# Fitting a minibinder to a MarR family regulator

The starting design was a helical minibinder of 66 residues, and it could not be placed on its target with any confidence. That target was a bacterial DNA-binding transcriptional regulator of the MarR family. All structures and binding effects described here are model predictions, and experiments might show otherwise.

Target sequence: MDFLMRYINRTTRLSELYRNEKMKKYDLGGMHHTYIINICQNPGVSQDDLSQLIYVNKSNVTRQLAVLEKKGYITRKKCAADGRKLLVYPTEKAEEVYPKVVGILKDWNEIILEGLSEEEQKEMGRLLSHAMDKARAEVQDF

Starting binder sequence: QLSADSPLAKEFLKIMELGDIYAAIQLVKSSDETVDFDDLAELIEDPEARKMFRRYIKYQDDKGIQ

Here is the predicted structure of the unmutated complex.
């Protein structure tokens, strides 16, 4: 029996190497692409809602937002209705890098799908989506 | 056309005044009403709030990249 997770794990690690290399010139790495994309797409999202949105614990989100704020990519502002709630906004710098970050992700997708037919690409997407849904259902109550 | 006098528009604008753009958007998305987000943007009087709401609209074509 083929051990499917071997391929998924290795492809994920290789995607990280590719992404980190391509993002170096923006002084970005790790999961910073996820923060930039989701904050640009959801301006004013709270730190707590962002944690839920990207599946990262609150303390790590707080630490990485401080890093991105120092780099000039985001700002934070207390919510008027609830002073314990910090709202996160992209800066112009984040908006300028956003299409570059998206382009890097799209380029990687094209690279790993090169040589497959349109039918094969669609079927791979369907099969991976099915596996992801099963995994989510198994761990949703942890 | 959504008018500024509708209950949905009033609640949306109230949340936008508090600066909670994400919560305001979730309110509209959870409603049964079909709403044009460009029409909602025109109801926002505060220029900075309207600018941030239009940023939300701008990036929606890239949903699914993550």
């Amino acid at each position: 029996m083929d051990f499917l997770m071997r391929y998924i794990n290795r492809t994920t690690r290789l995607s990280e190497l590719y992404r980190n290399e391509k993002m170096k010139k923006y002084d970005l790495g790790g999961m910073h692409h996820t923060y930039i994309i989701n904050i640009c797409q959801n301006p004013g999202v709270s730190q707590d809602d962002l944690s839920q949105l990207i599946y990262v614990n609150k303390s790590n989100v707080t630490r990485q937002l401080a890093v991105l704020e120092k780099k000039g990519y985001i700002t934070r502002k207390k919510c008027a209705a609830d002073g314990r709630k910090l709202l996160v906004y992209p800066t112009e710098k984040a908006e300028e890098v956003y299409p570059k970050v998206v382009g890097i992700l799209k380029d990687w997708n094209e690279i790993i799908l090169e040589g497959l037919s349109e039918e094969e690409q669609k079927e791979m997407g369907r099969l991976l989506s099915h596996a992801m849904d099963k995994a989510r259902a198994e761990v949703q109550d942890f | 056309q959504l008018s500024a006098d509708s209950p949905l528009a009033k609640e949306f604008l109230k949340i936008m005044e508090l600066g909670d753009i994400y919560a305001a958007i979730q309110l509209v998305k959870s409603s049964d009403e079909t709403v044009d987000f460009d029409d909602l943007a025109e109801l926002i009087e505060d220029p900075e709030a309207r600018k941030m709401f239009r940023r939300y609209i701008k990036y929606q074509d890239d949903k699914g990249i993550q």

## The binder's loops and neighboring helices

The first step combined D20Q, in a binder loop, with I21K, at the start of helix 2, and was predicted to bind worse. It removed a negative charge and replaced a hydrophobic side chain with a positive one. Neither design had a reliable pose, so contacts could not explain the loss. The starting design remained the baseline, the best design so far.

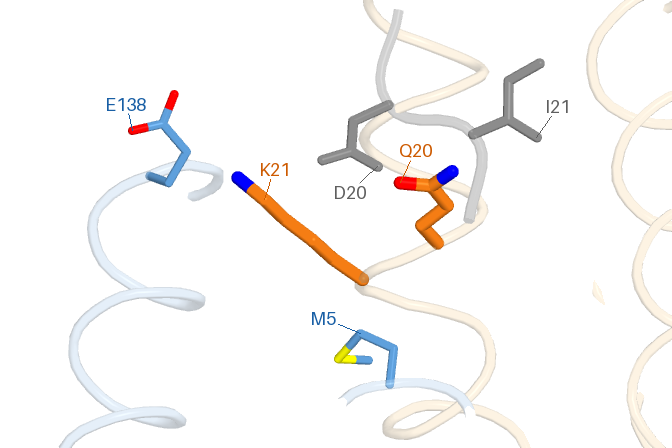
D20Q and I21K with target Met5 and Glu138, the old binder laid onto the new pose; old side chains are gray, new ones orange and target residues blue. Each close-up shows one of several predicted models, with close polar atoms joined by dashes; some don't hold up in repeat predictions, and the text doesn't count them.

K63E reversed a charge in the loop after binder helix 4 and left predicted binding about the same. The binder's placement remained uncertain, and the mutation was not kept.

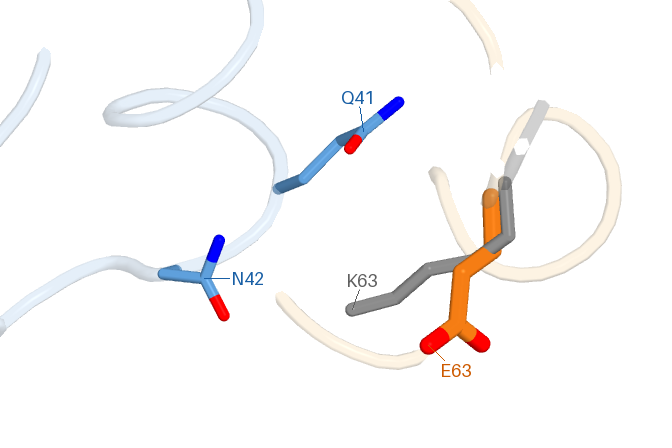
K63E with target Gln41 and Asn42.

Pairing L18D in helix 1 with Y56T in helix 4 gave a predicted loss. Both mutations traded a large side chain for a smaller, polar one less suited to a helix, but without a dependable pose the cause stayed open. Both were discarded.

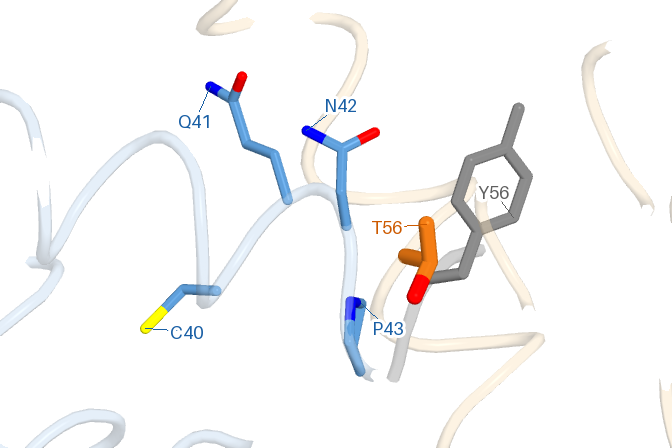
Y56T with target Cys40, Gln41, Asn42 and Pro43.

## Binder helix 4 and the surface around target Cys40

With Q1S at the N terminus and Y59N in helix 4, the design was predicted to bind better, and it became the baseline. A defined pose now emerged. Binder Asn59 hydrogen bonded to target Glu95 and the backbone of Cys40, lay against target Tyr98, and bonded to that tyrosine through its own backbone. Binder Ser1 made no lasting contact. A compact amide bridging two parts of the target was the likelier source of the gain, although neither mutation was tested alone.

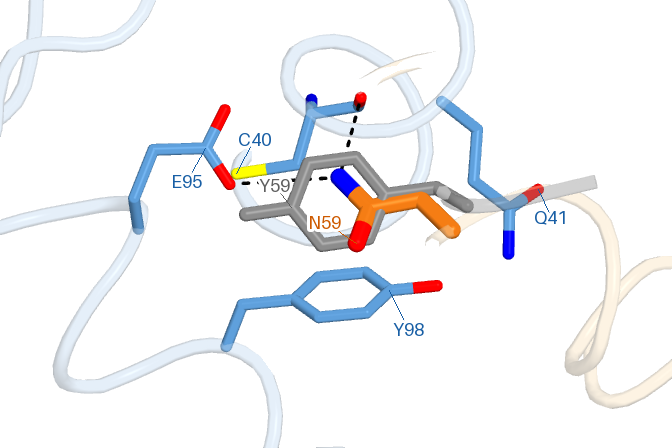
Y59N with target Cys40, Gln41, Glu95 and Tyr98.

L18A in helix 1 and M52I in helix 4 together brought a predicted gain and were carried forward. Binder Met52 had rested on target Tyr89, whereas the branched Ile52 met target Pro43. Binder Ala18 grazed target Ala80, where the leucine had had no steady partner. Nearby, binder Asp20 gained a salt bridge to target Lys85 and contact with Cys79, while binder Ile21 eased away from target Pro43. The benefit could have come from either mutation or from the accompanying rearrangement.

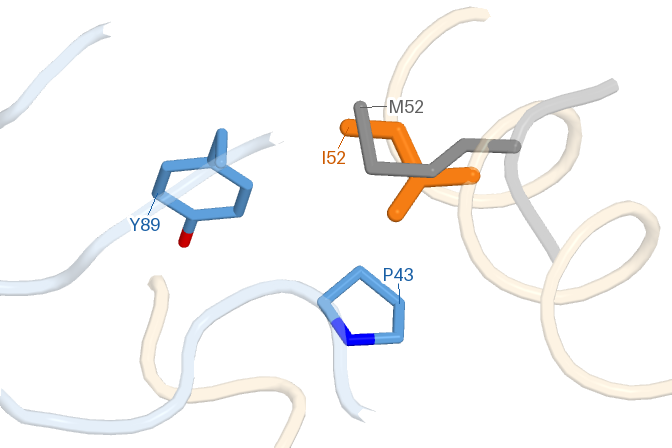
M52I with target Pro43 and Tyr89.

The next step put two tyrosines on helix 4, N59Y and D62Y, and was predicted to bind far worse. Binder Tyr59 lay against target Cys40, Gln41 and Tyr98 but made none of the asparagine's hydrogen bonds. Binder Asp62 had formed a salt bridge with target Lys106, hydrogen bonded with Tyr98 and Gln41, and touched Val102; Tyr62 only packed against Tyr98. A salt bridge from binder Arg55 to target Glu92 also disappeared. Aromatic packing seemed a poor substitute for these polar links, and the pair was dropped.

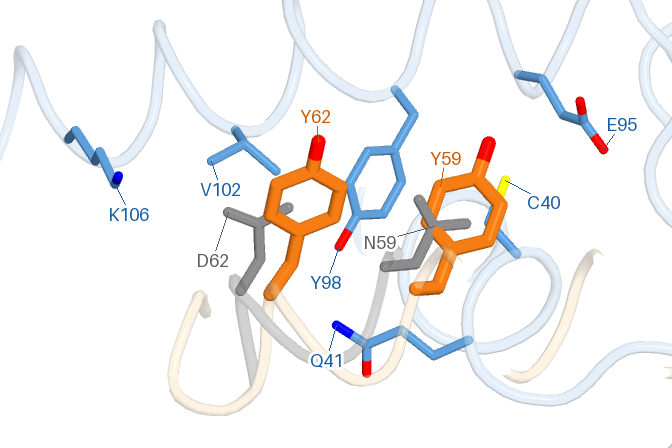
N59Y and D62Y with target Cys40, Gln41, Glu95, Tyr98, Val102 and Lys106.

## Target Pro43 and Tyr89

I21M, alone at the start of binder helix 2, was predicted to bind better. The isoleucine had only brushed target Pro43 and Tyr89. Methionine packed against both, and its backbone hydrogen bonded to Tyr89. Binder Tyr22 gained a backbone-to-backbone hydrogen bond with target Pro43, and binder Asp20 shifted its packing from target Cys79 to Leu87. The longer, flexible side chain probably reached the two rings more easily than isoleucine could. Met21 joined the baseline.

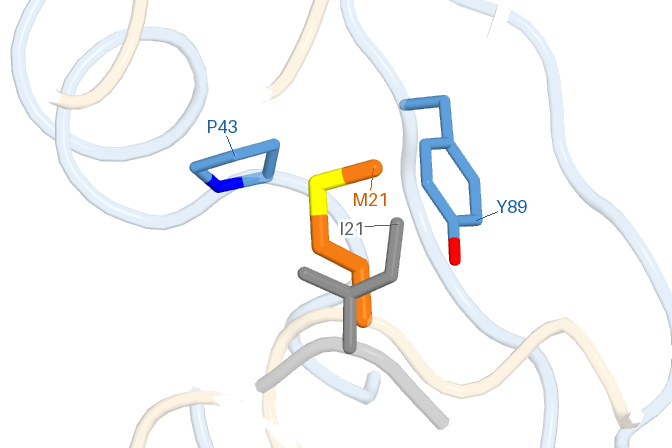
I21M with target Pro43 and Tyr89.

## The target helix bearing Tyr98, Val102 and Lys106

T34P in a binder loop, made together with D62F in helix 4, produced a large predicted loss. Binder position 34 had no steady contact before or after. Phe62 still lay against target Tyr98 and Val102 and added a backbone hydrogen bond to Gln41, but it lacked the aspartate's hydrogen bond to Tyr98 and salt bridge to Lys106. Binder Gln66 also lost its bond to target His33. Neither mutation was kept.

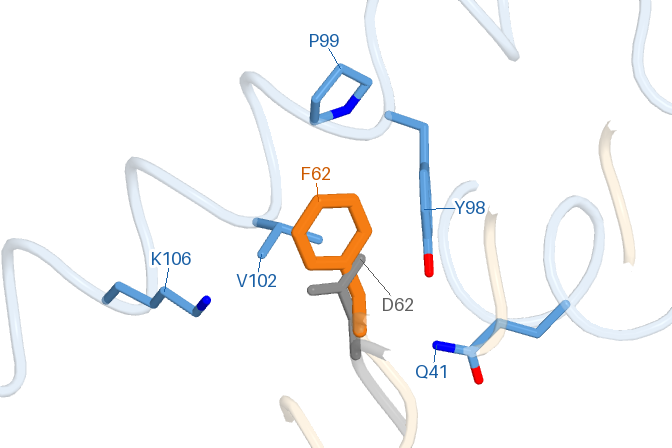
D62F, made alongside T34P, with target Gln41, Tyr98, Val102 and Lys106.

D62F by itself was predicted to bind far worse, showing that this mutation sufficed for a large loss. The same polar links vanished, as did backbone hydrogen bonds from binder Gly19 and Met21 to target Tyr89. New contacts, including binder Ile65 against target Val102, did not compensate. Despite its hydrophobic residues, this target patch appeared to favor a carboxylate, which can accept a tyrosine's hydrogen bond and pair with a lysine. The baseline retained Asp62.

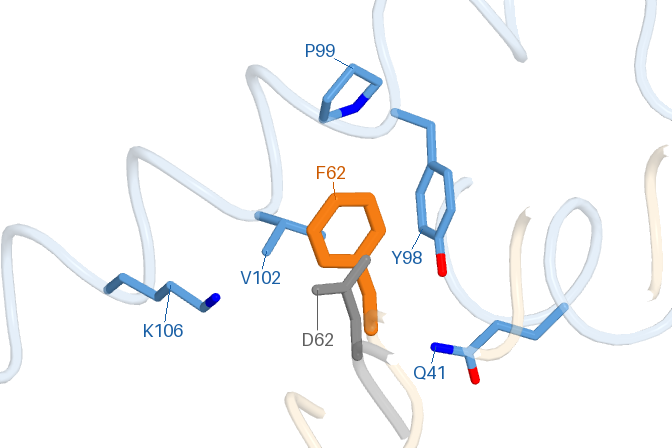
D62F alone, with target Gln41, Tyr98, Pro99, Val102 and Lys106.

When L2I accompanied D62F, the predicted loss was again large, and both were set aside. Neither leucine nor isoleucine in the binder's N-terminal loop engaged the target. Phe62 lacked the aspartate's polar bonds, and binder Met21 lost its packing on target Pro43 and its bond to Tyr89, suggesting that the disturbance spread across the interface.

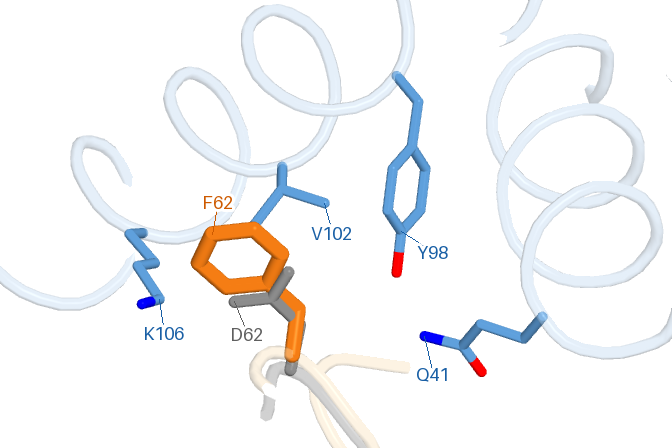
D62F, made alongside L2I, with target Gln41, Tyr98, Val102 and Lys106.

A design carrying I15L in helix 1 and D62F was predicted to bind far worse than the baseline. Binder position 15 found no steady partner in either form. Phe62 extended its packing to target Pro99, but the salt bridge was gone, along with the hydrogen bond from binder Gln60 to the backbone of target Gln41. Extra nonpolar contact apparently could not cover the cost, and the design was rejected.

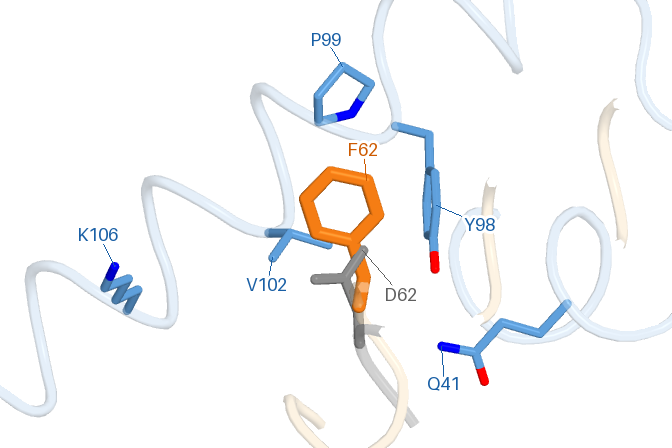
D62F, made alongside I15L, with target Gln41, Tyr98, Pro99, Val102 and Lys106.

## Along binder helices 1 and 4

On its own, I15L made little difference to predicted binding and was not adopted. It exchanged similar hydrophobic side chains at a position without lasting target contact. This result pointed to D62F as the cause of the preceding loss.

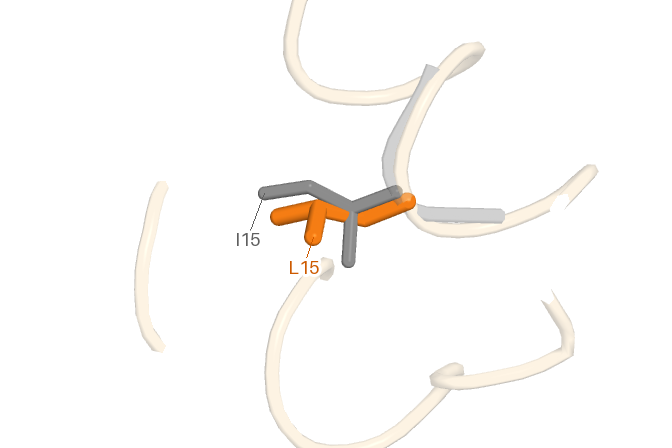
I15L, with no target residue near enough to draw.

K58E reversed a charge on helix 4, and predicted binding was essentially unchanged. Although next to binder Asn59, neither lysine nor glutamate held on to the target, a reminder that successive residues in a helix point in different directions. The baseline kept Lys58.

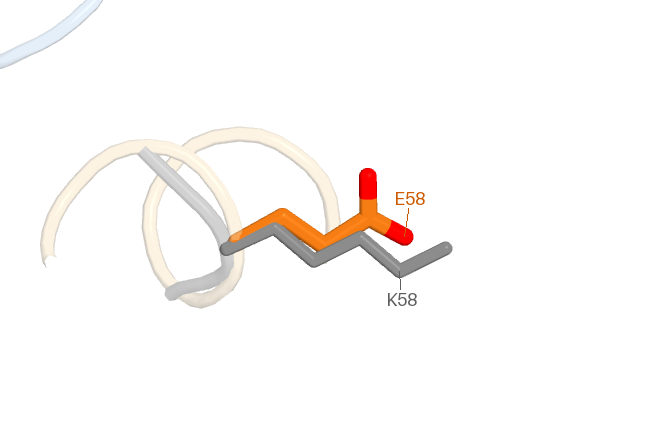
K58E, with no target residue close enough to show.

Combining E17K in helix 1 with K58E gave neither a clear predicted gain nor a loss. Both positions remained without steady target partners, which probably explained their tolerance of opposite charges. Binder Gln66 picked up contact with target Leu105 to no evident benefit, and the baseline stood.

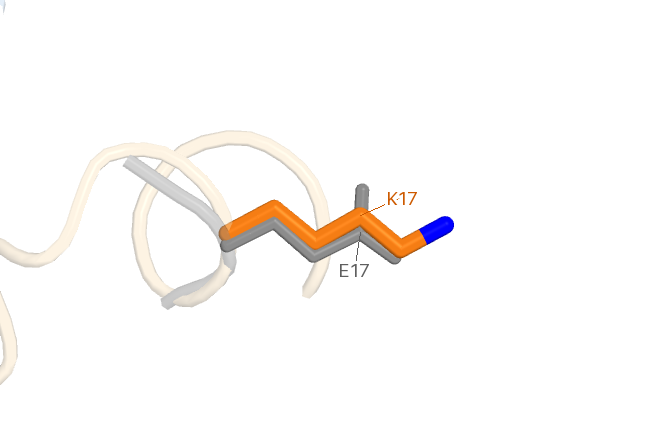
E17K, with no target residue within drawing range.

## Binder position 62 and its surroundings

E17K together with D62F was predicted to bind far worse and was discarded. The binder could no longer be placed reliably, so there were no new contacts to compare. Removal of binder Asp62, the partner of target Tyr98 and Lys106, was the likely cause, given the effect of D62F alone.

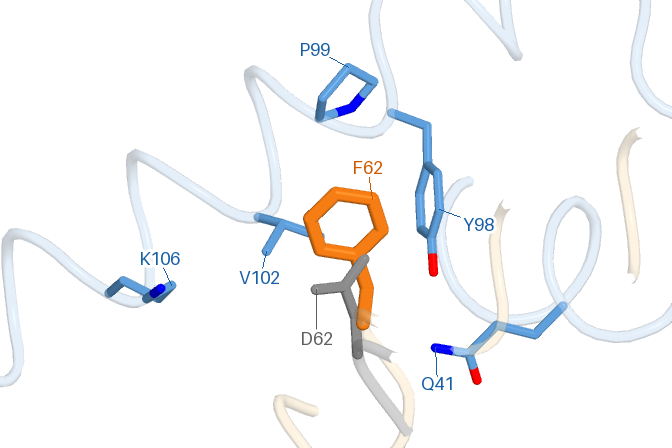
D62F, made alongside E17K, with target Gln41, Tyr98, Val102 and Lys106.

For K10R with D62F, the outcome was a large predicted loss. The helix 1 mutation preserved a positive charge where the lysine had made no steady target contact. The pose again became uncertain, so blaming the missing aspartate rested on earlier steps. The baseline was unchanged.

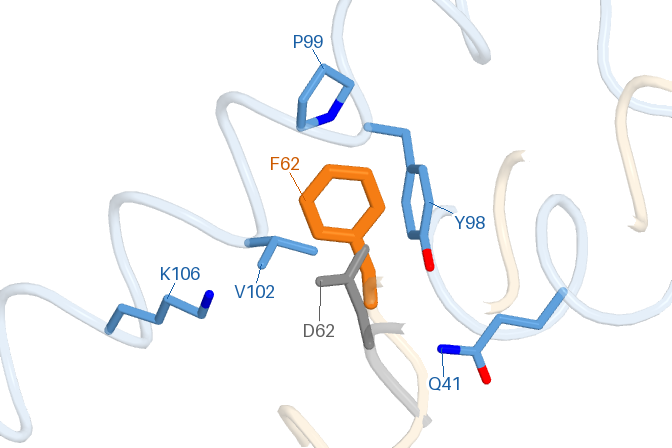
D62F, made alongside K10R, with target Gln41, Tyr98, Val102 and Lys106.

L27H in helix 2 was then paired with D62F, and the design was predicted to bind far worse. Neither residue at binder position 27 engaged the target. Here Phe62 lay against target Lys106 as well as Tyr98 and Val102, and no contacts were lost elsewhere. This discarded design thus suggested that losing the local polar bonds was costly in itself, and that touching the lysine could not replace pairing with its charge.

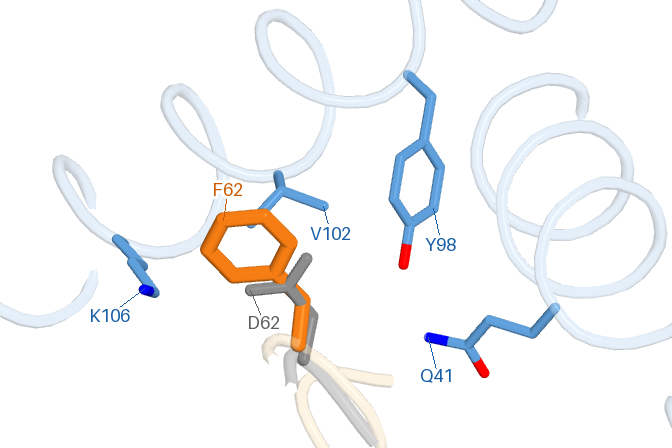
D62F, made alongside L27H, with target Gln41, Tyr98, Val102 and Lys106.

K58E and D62F, both on helix 4, led to a large predicted loss and were not retained. Binder Glu58 supplied a negative charge one turn from position 62, yet found no target partner. Phe62 again lacked the aspartate's bonds, and binder Met21 and Gln66 lost their hydrogen bonds to target Tyr89 and His33, respectively. A carboxylate nearby seemed unable to stand in for one at position 62.

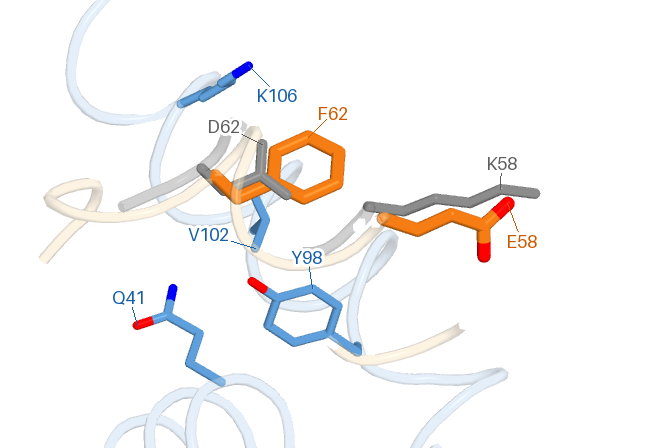
D62F and K58E with target Gln41, Tyr98, Val102 and Lys106.

## The interface as a whole

The best design was the baseline established by I21M, carrying Q1S, L18A, I21M, M52I and Y59N. It was predicted to bind far better than the starting design, through a confidently modelled interface.

Final binder sequence: SLSADSPLAKEFLKIMEAGDMYAAIQLVKSSDETVDFDDLAELIEDPEARKIFRRYIKNQDDKGIQ

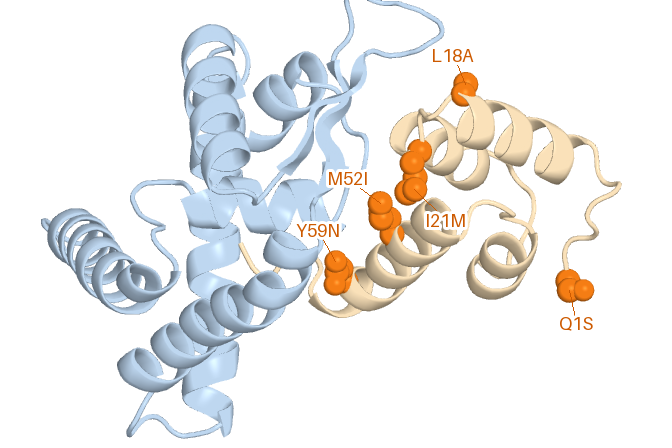
The final complex, with the target pale blue, the binder pale orange and side chains that differ from the start as orange spheres.

The predictions favored compact polar side chains where binder helix 4 met target Tyr98. The firmest evidence was for aspartate at position 62, bonded to target Tyr98 and Lys106. Asparagine at 59, linking target Cys40, Glu95 and Tyr98, was also favored, though only paired mutations tested it. Against target Pro43 and Tyr89, the preference was for hydrophobic side chains: a flexible methionine at 21 and, less certainly, isoleucine at 52.

Other modelled contacts completed the interface without being tested singly. Binder Asp20 and Lys51 formed salt bridges with target Lys85 and Glu92, respectively. Binder Tyr22, Tyr56 and Gln60 lined the target segment from Gln41 to Val45, while binder Ile65 and Gln66 reached the target helix bearing His33 and Ile37.

Mutations at binder positions 15, 17 and 58 offered no clear predicted benefit. Above all, the predictions argued against aromatic rings at position 62, and probably at 59, where packing came at the expense of well-placed polar bonds.